User: A phenylalanine on one of the target's strands sits amid the site this nanobody covers, with helices and loops nearby. The target is a STAS/SEC14 domain-containing protein from Aquaspirillaceae.

Target sequence: MISIQHRPYGLDVALFGTFTVDDFRAFETAVLAHAGQEGGVNVLLNLTGLLDFTVDMVLEELRFIREHQQDFGRVAIVSPEGWVSLAAHIAGLLSHTNSEYFDTPEDALTWVSGQ

Starting nanobody: QVQLVETGGGLVQAGGSLRLSCAASGRTFSSLLMAWFRQAPGTEREFVALIFRIGFTLYADSVKGRFVISRDNDKNMAYLQMNSLKSEDTAIYYCGAATKFRIDGPFQPESFDYWGQGTQVTVSS

Predicted structure:
Amino acid sequence: MISIQHRPYGLDVALFGTFTVDDFRAFETAVLAHAGQEGGVNVLLNLTGLLDFTVDMVLEELRFIREHQQDFGRVAIVSPEGWVSLAAHIAGLLSHTNSEYFDTPEDALTWVSGQ
Amino acid sequence: QVQLVETGGGLVQAGGSLRLSCAASGRTFSSLLMAWFRQAPGTEREFVALIFRIGFTLYADSVKGRFVISRDNDKNMAYLQMNSLKSEDTAIYYCGAATKFRIDGPFQPESFDYWGQGTQVTVSS
């Protein structure tokens, strides 16, 4: 499940329950609606409600990120606890984005909005 | 539905090597997360290794550097190469598969949808 809200700073995105390819396509569409915007679209990505994701989704994420790196501005990620081993592998995949990990939505919002 | 069949178990001396195979039939193999688990007598089934379609792997600390998981998506096969075997590696080895990766408890047996019948690996000293 995905929730996408448009905010002055960019996209307010929450993932919860099962994250699927269809959910990722909704995110894709929202990011592409800002294609060509200077500095790209900022994203607050809240993963604290996420329980699982379909394994076919991993390939779609990699392809989209590689093809649209310049469409992203700041990416603030609020991650679930216990993600350490998976997060270490994912960090290499995000090395070309302006992304930062946060424990709380408050800190993520401050950073992603430039405050 | 998916059916999984393990082969390649047997008796091996400590320090030796063994290769396990898992043949998958039914649903498209390339949409599955593949894993190996093991169960020694008197213990719960424990995670050994997993592999995503794209070749991304995770290992239990106890086998890291000694075991290598791999897959052949064209042949619907997953493999576990076990090197430098120890008596502690003696167990029934199970091939498992899942359509989802669970963030909370990704290495628990309950997070996997399909199982093989298991193959015995016995490491003698």

With each chain numbered sequentially, how do the two meet?

Reply: All structures and binding changes here are computed predictions, not measurements. The binder's CDR3 runs along that phenylalanine, Phe53, making backbone hydrogen bonds to it and to the target's Leu51 and Val55. CDR2 rests against the helices. Each variant is compared with the parent sequence, the best design so far.

User: The binder's Ile103 lies against the target's Leu50, Leu51, Phe53 and Trp83. Does I103F send binding up, down or flat?

Reply: Down, in the prediction, with no reliable pose. This hydrophobic patch may suit a branched aliphatic side chain better than a broad, rigid ring.

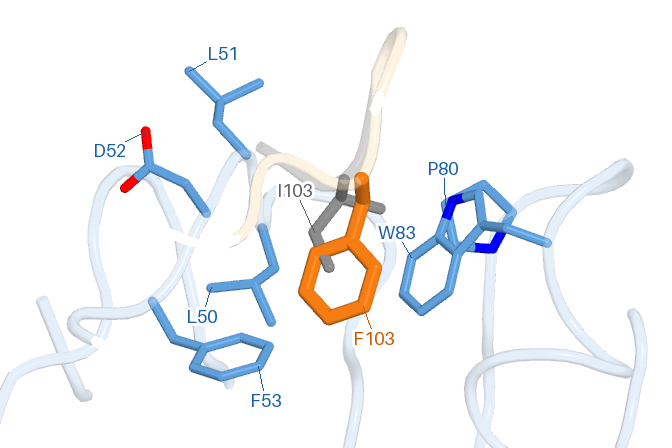
I103F near the target's Leu50, Leu51, Phe53 and Trp83, with the old side chain gray, the new one orange and target residues blue. Here and below, any dashes link polar atoms that lie close in one sampled model; some don't hold up in repeat predictions, and the text doesn't count them.

User: Neither Ser30 in CDR1 nor Leu58 in CDR2 keeps steady contact with the target. Does the S30D+L58Q variant lose affinity?

Reply: No, it gains predicted affinity and becomes the parent sequence. Asp30 makes no lasting contact, while Gln58 grazes the target's Ser85 and Ala88. A polar side chain may suit that rim, but neither substitution can be credited alone.

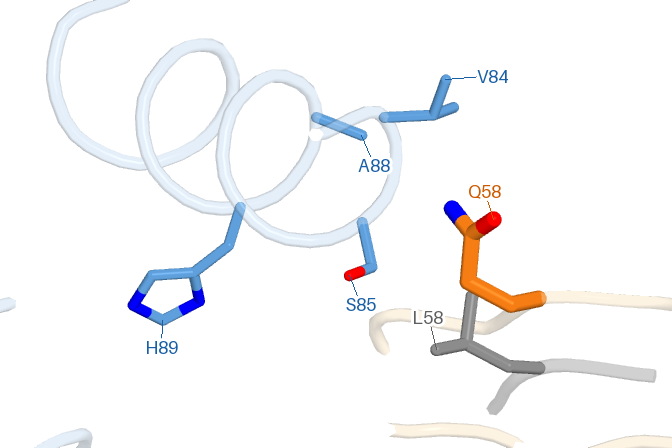
L58Q beside the target's Val84, Ser85, Ala88 and His89.

User: The binder's Thr99 makes a backbone hydrogen bond with the target's Val55. Does the binder attach better after T99E?

Reply: No, it is expected to attach about as before, so Thr99 stays. Glu99 keeps the bond, which needs only main-chain atoms and probably explains the tolerance.

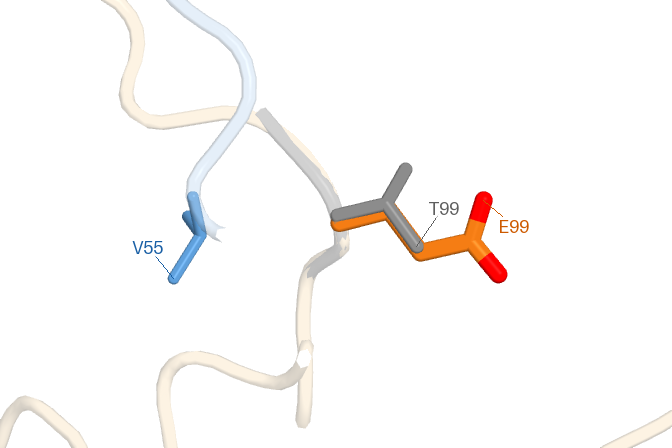
T99E next to the target's Val55.

User: The binder's Phe56 rests on the target's Ala88 and His89. Does F56S impair binding?

Reply: Yes, predicted binding is severely impaired, and the placement becomes uncertain. Serine is probably too small to cover the helix surface as the ring does.

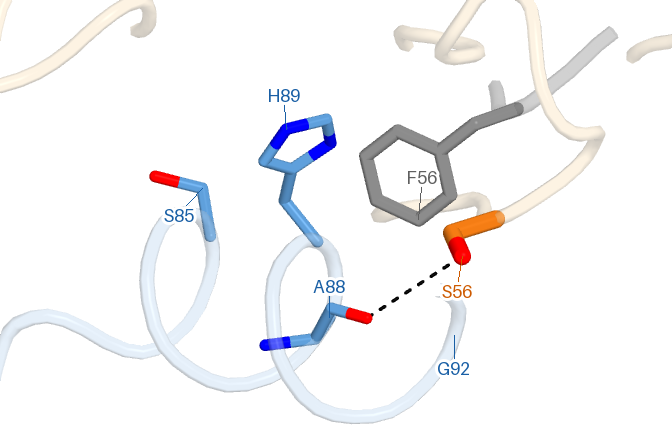
F56S near the target's Ser85, Ala88 and His89.

User: Pro106 in CDR3 only brushes the target's Ser85. Up, down or flat for P106S?

Reply: Down, as modelled. Ser106 has no steady target contact. Losing so light a touch explains little, but proline restricts the backbone and may help hold the loop's shape.

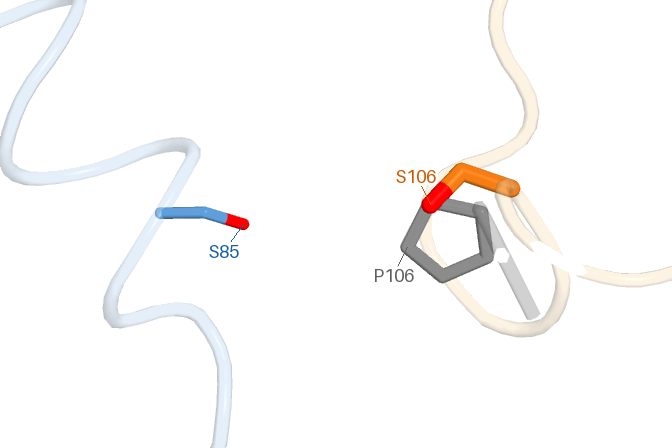
P106S beside the target's Ser85.

User: The binder's Phe52 sits against the target's Phe53 and Val58, and its Phe56 against Ala88 and His89. Does F52T+F56S lose affinity?

Reply: Yes, much of the predicted affinity is lost, along with any dependable pose. Both rings give way to small polar groups. F56S alone already does comparable harm, so the effect of Thr52 is unknown.

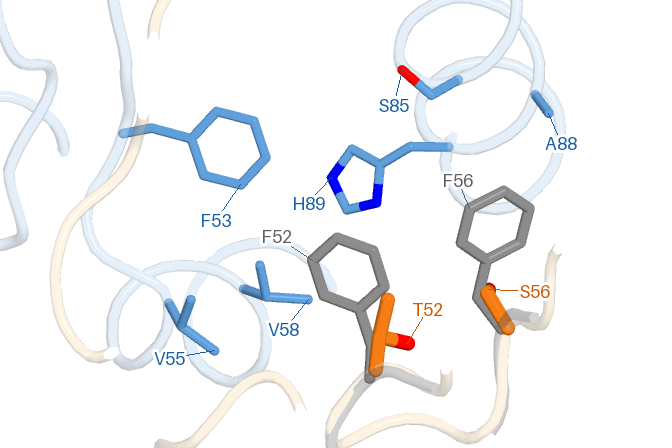
F52T+F56S laid onto the parent's pose, near the target's Phe53, Val58, Ala88 and His89.

User: The binder's Phe101 bonds to the backbone of the target's Phe53 and contacts that residue and Ser85. With Phe56 on the helix also replaced, does F56R+F101I attach better?

Reply: No, it is predicted to attach far less well, with no convincing arrangement. Two aromatic contacts disappear together, and either loss could be responsible.

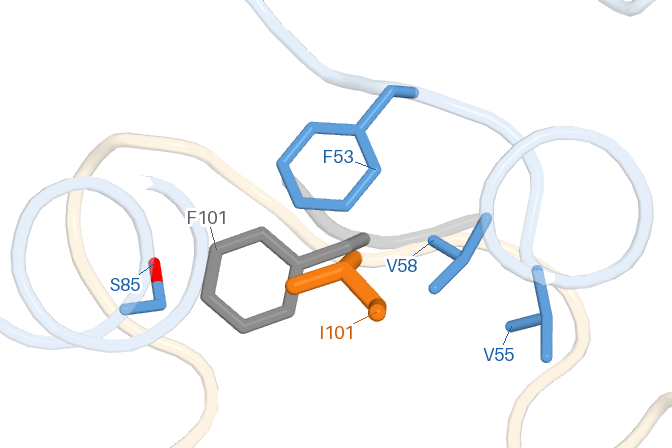
F101I near the target's Phe53, Val55, Val58 and Ser85.

User: The binder's Arg102 lies against the target's Asp52. Does R102N impair binding?

Reply: Yes, computed binding is badly impaired and the pose is unsettled. Asparagine is shorter and neutral, so it may give up both contact area and attraction to the aspartate.

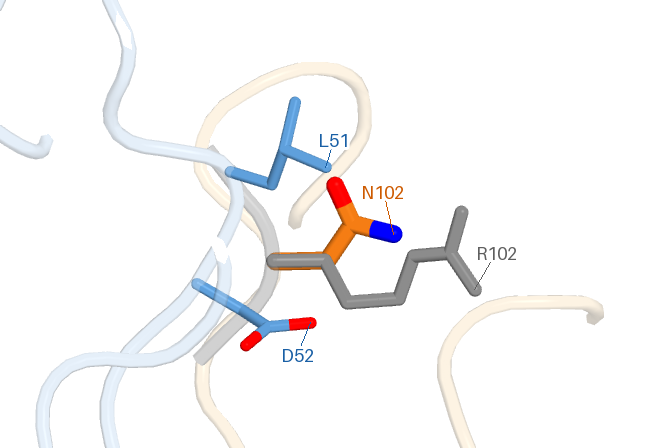
R102N beside the target's Leu51 and Asp52.

User: The binder's Asp104 makes only glancing contact with the target's Leu51. Is D104G up, down or flat?

Reply: Sharply down in the prediction, with no trustworthy pose. That faint contact does not explain it. Glycine might loosen the loop right beside Ile103.

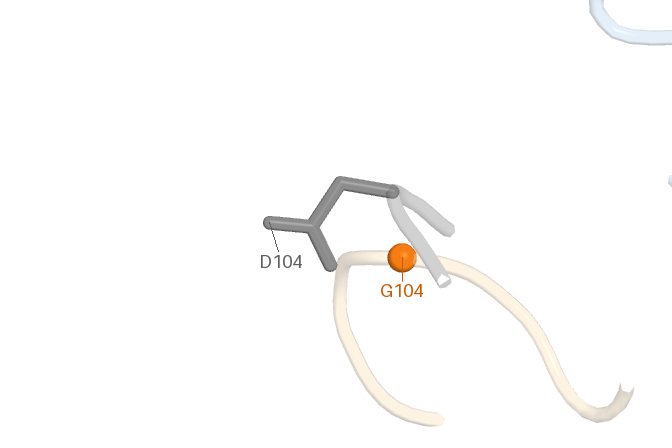
D104G laid onto the parent's pose, with no target residue close enough to draw.

User: Back at the binder's Phe101, which meets the target's Phe53 and Ser85, does the F101K variant lose affinity?

Reply: Yes, the expected loss is large, and no clear pose emerges. Lysine can in principle make the same backbone bond, so the likely problem is a flexible, charged side chain replacing a ring on a nonpolar surface.

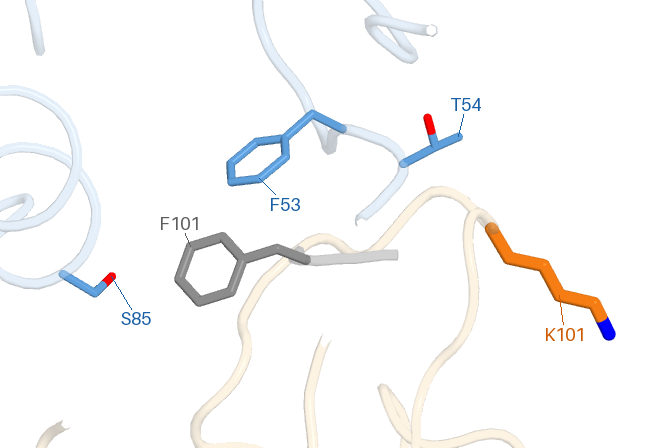
F101K laid onto the parent's pose, near the target's Phe53, Thr54 and Ser85.

User: The binder's Leu32 skims the target's Val55, and its Arg53 leans on the target's Leu59. Does L32I+R53H attach better?

Reply: No, modelled attachment is much weaker, and the binder is not reliably placed. Branching near the backbone or a ring at position 53 might disturb the fit, but the two cannot be separated.

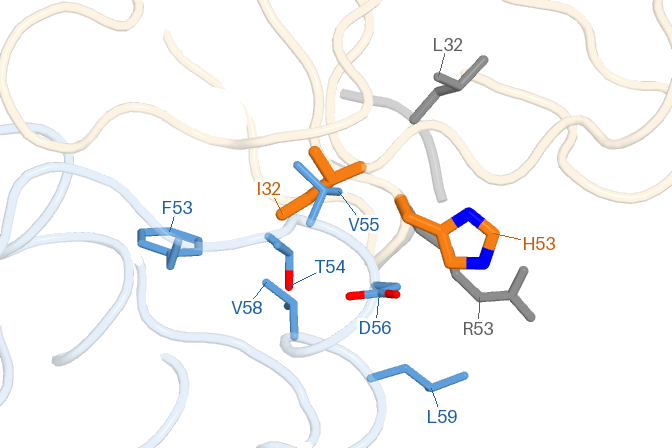
L32I+R53H laid onto the parent's pose, near the target's Val55, Asp56 and Leu59.

User: The binder's Leu33 contacts the target's Val55, and Ile103 now reaches the target's Leu86 as well as its original patch. Does L33E+I103M impair binding?

Reply: Yes, predicted binding is heavily impaired, without a credible pose. Glutamate brings charge to a nonpolar contact, and methionine lacks isoleucine's compact shape. Either or both could matter.

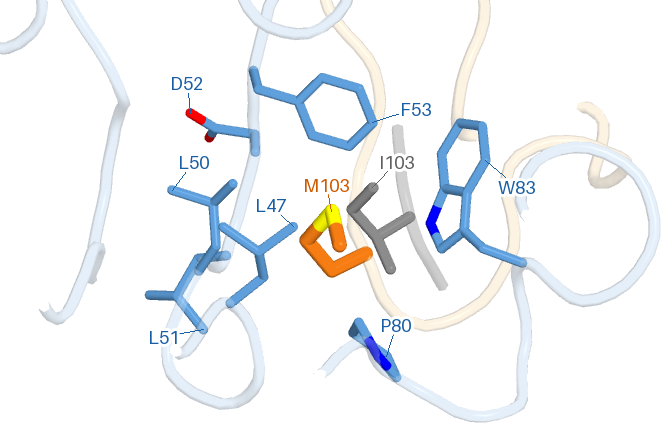
I103M among the target's Leu50, Leu51, Phe53 and Trp83.

User: F101L also replaces the binder's ring against the target's Phe53. Up, down or flat?

Reply: Far down, by the prediction, and the pose is again uncertain. Leucine is hydrophobic yet fares poorly like lysine, which suggests that the ring's size and flat face matter.

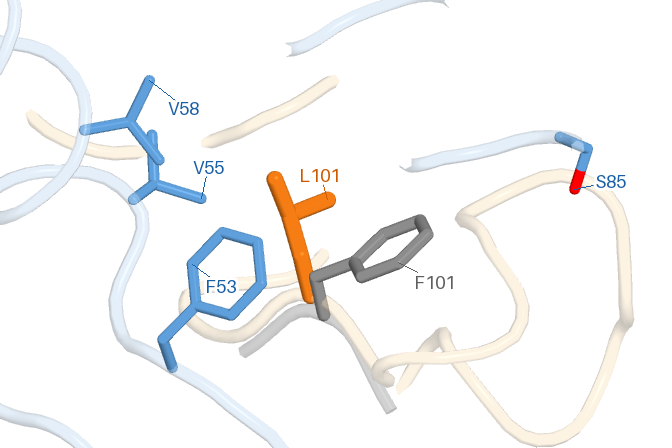
F101L near the target's Phe53, Val55, Val58 and Ser85.

User: The binder's Phe107 just grazes the target's Ser85. Does the F107N variant lose affinity?

Reply: No, predicted affinity is roughly preserved, and the parent sequence stays. Asn107 has no steady contact, and the binder's Leu33 comes off the target's Val55. This peripheral ring apparently contributes little.

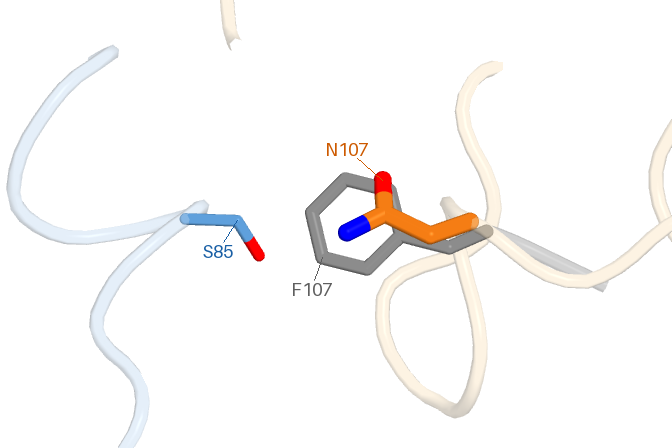
F107N beside the target's Ser85.

User: The binder's Leu33 meets the target's Val55, and its Phe52 meets the target's Phe53 and Val58. Does L33F+F52Y attach better?

Reply: No, it is expected to attach much less well, with no settled placement. Both substitutions add bulk, and tyrosine adds a hydroxyl near nonpolar residues. Crowding is plausible, though neither can be singled out.

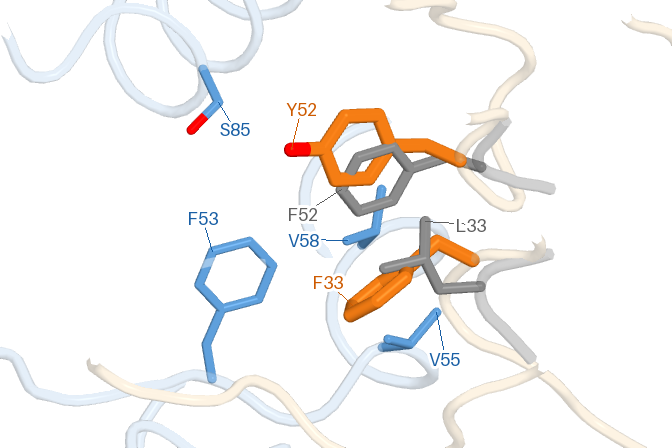
L33F+F52Y laid onto the parent's pose, near the target's Phe53, Val55 and Val58.

User: The binder's Ile103 sits among the target's leucines, Phe53 and Trp83. Does I103R impair binding?

Reply: Yes, modelled binding is greatly impaired, and no firm pose remains. A long, charged side chain is probably a poor match for this oily patch.

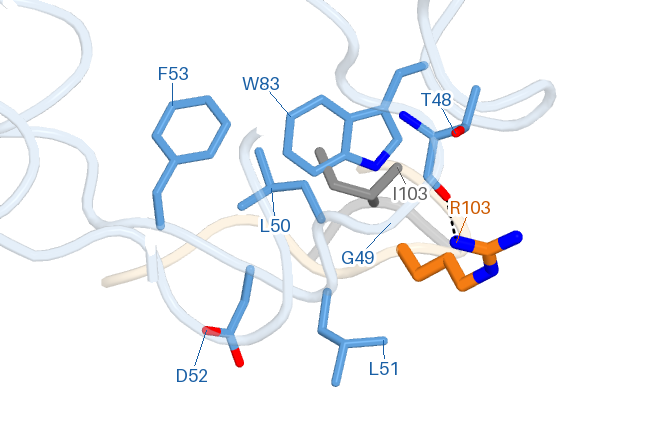
I103R near the target's Leu50, Leu51, Phe53 and Trp83.

User: The binder's Phe101 and Ile103 flank the target's Phe53, and each bonds to the target's backbone. Is F101S+I103P up, down or flat?

Reply: Steeply down, as computed, with no dependable pose. Serine removes the ring, and proline lacks the backbone NH used in strand pairing. Either might be enough.

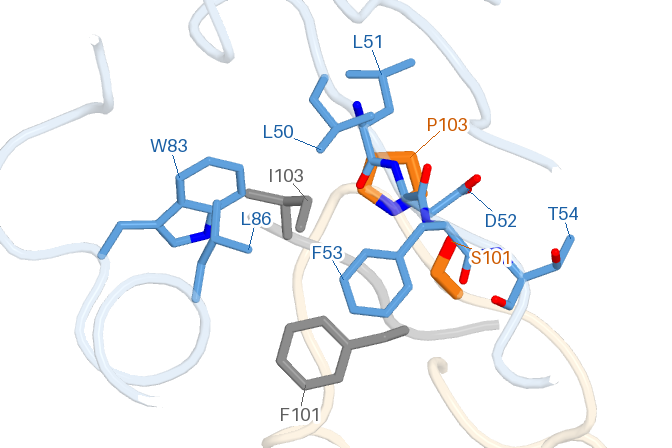
F101S+I103P laid onto the parent's pose, near the target's Leu51, Phe53 and Trp83.

User: The binder's Arg53 rests on the target's Leu59. Does the R53P variant lose affinity?

Reply: No, it gains a great deal of predicted affinity and becomes the parent sequence. Pro53 sits against the target's Val55. The binder's Phe56 picks up the target's Ile90, while Ile103 lets go of Leu86. A compact, nonpolar ring probably suits this helix and may set CDR2 in a better shape. Removing the charge may not be the whole reason, since the variant containing His53 fares poorly, although it also carries L32I.

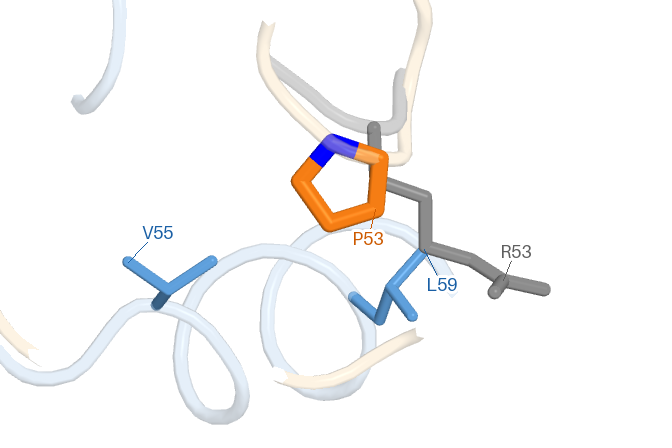
R53P beside the target's Val55 and Leu59.

User: Which design is best overall?

Reply: The one carrying S30D+R53P+L58Q. Its predicted binding is far better than the starting design's, though the modelled interface is only moderately confident.

Final sequence: QVQLVETGGGLVQAGGSLRLSCAASGRTFDSLLMAWFRQAPGTEREFVALIFPIGFTQYADSVKGRFVISRDNDKNMAYLQMNSLKSEDTAIYYCGAATKFRIDGPFQPESFDYWGQGTQVTVSS

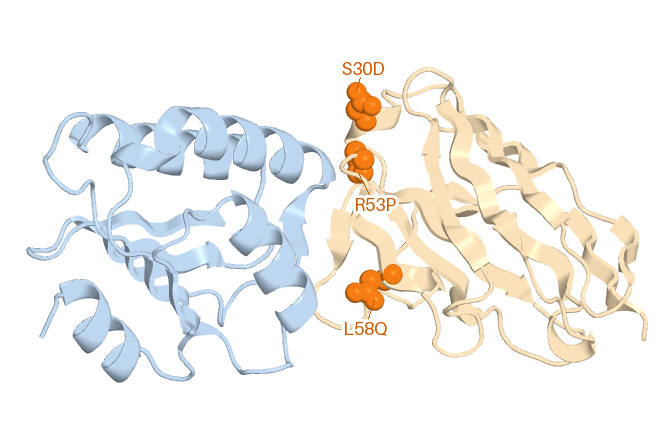
The final complex, with the target pale blue, the binder pale orange and side chains that differ from the start as orange spheres.

User: What does this target want from a binder?

Reply: The predictions favor a CDR3 whose backbone pairs with the target's Leu51, Phe53 and Val55 through binder positions 103, 101 and 99. Phenylalanine is preferred at 101, against the target's Phe53 and Leu86, and isoleucine at 103, against Leu50, Leu51 and Phe53. Arg102, Asp104 and Pro106 are worth keeping despite having no notable contact in the final model, perhaps because they support the loop.

In CDR2, the predictions favor nonpolar cover for the helices: proline at 53 against the target's Val55, and phenylalanine at 56 against His89 and Ile90. The binder's Phe52 contacts the target's Phe53 and Ile90, and its Ile54 contacts Val58, Leu59 and Leu62, though neither is varied alone. Gln58, on the target's Leu86, is supported only together with Asp30.

Positions 99 and 107 tolerate the polar substitutions tried. The predictions argue against charge at 101 or 103, leucine at 101, an aromatic ring at 103, a small polar residue at 56, and added flexibility at 104 or 106.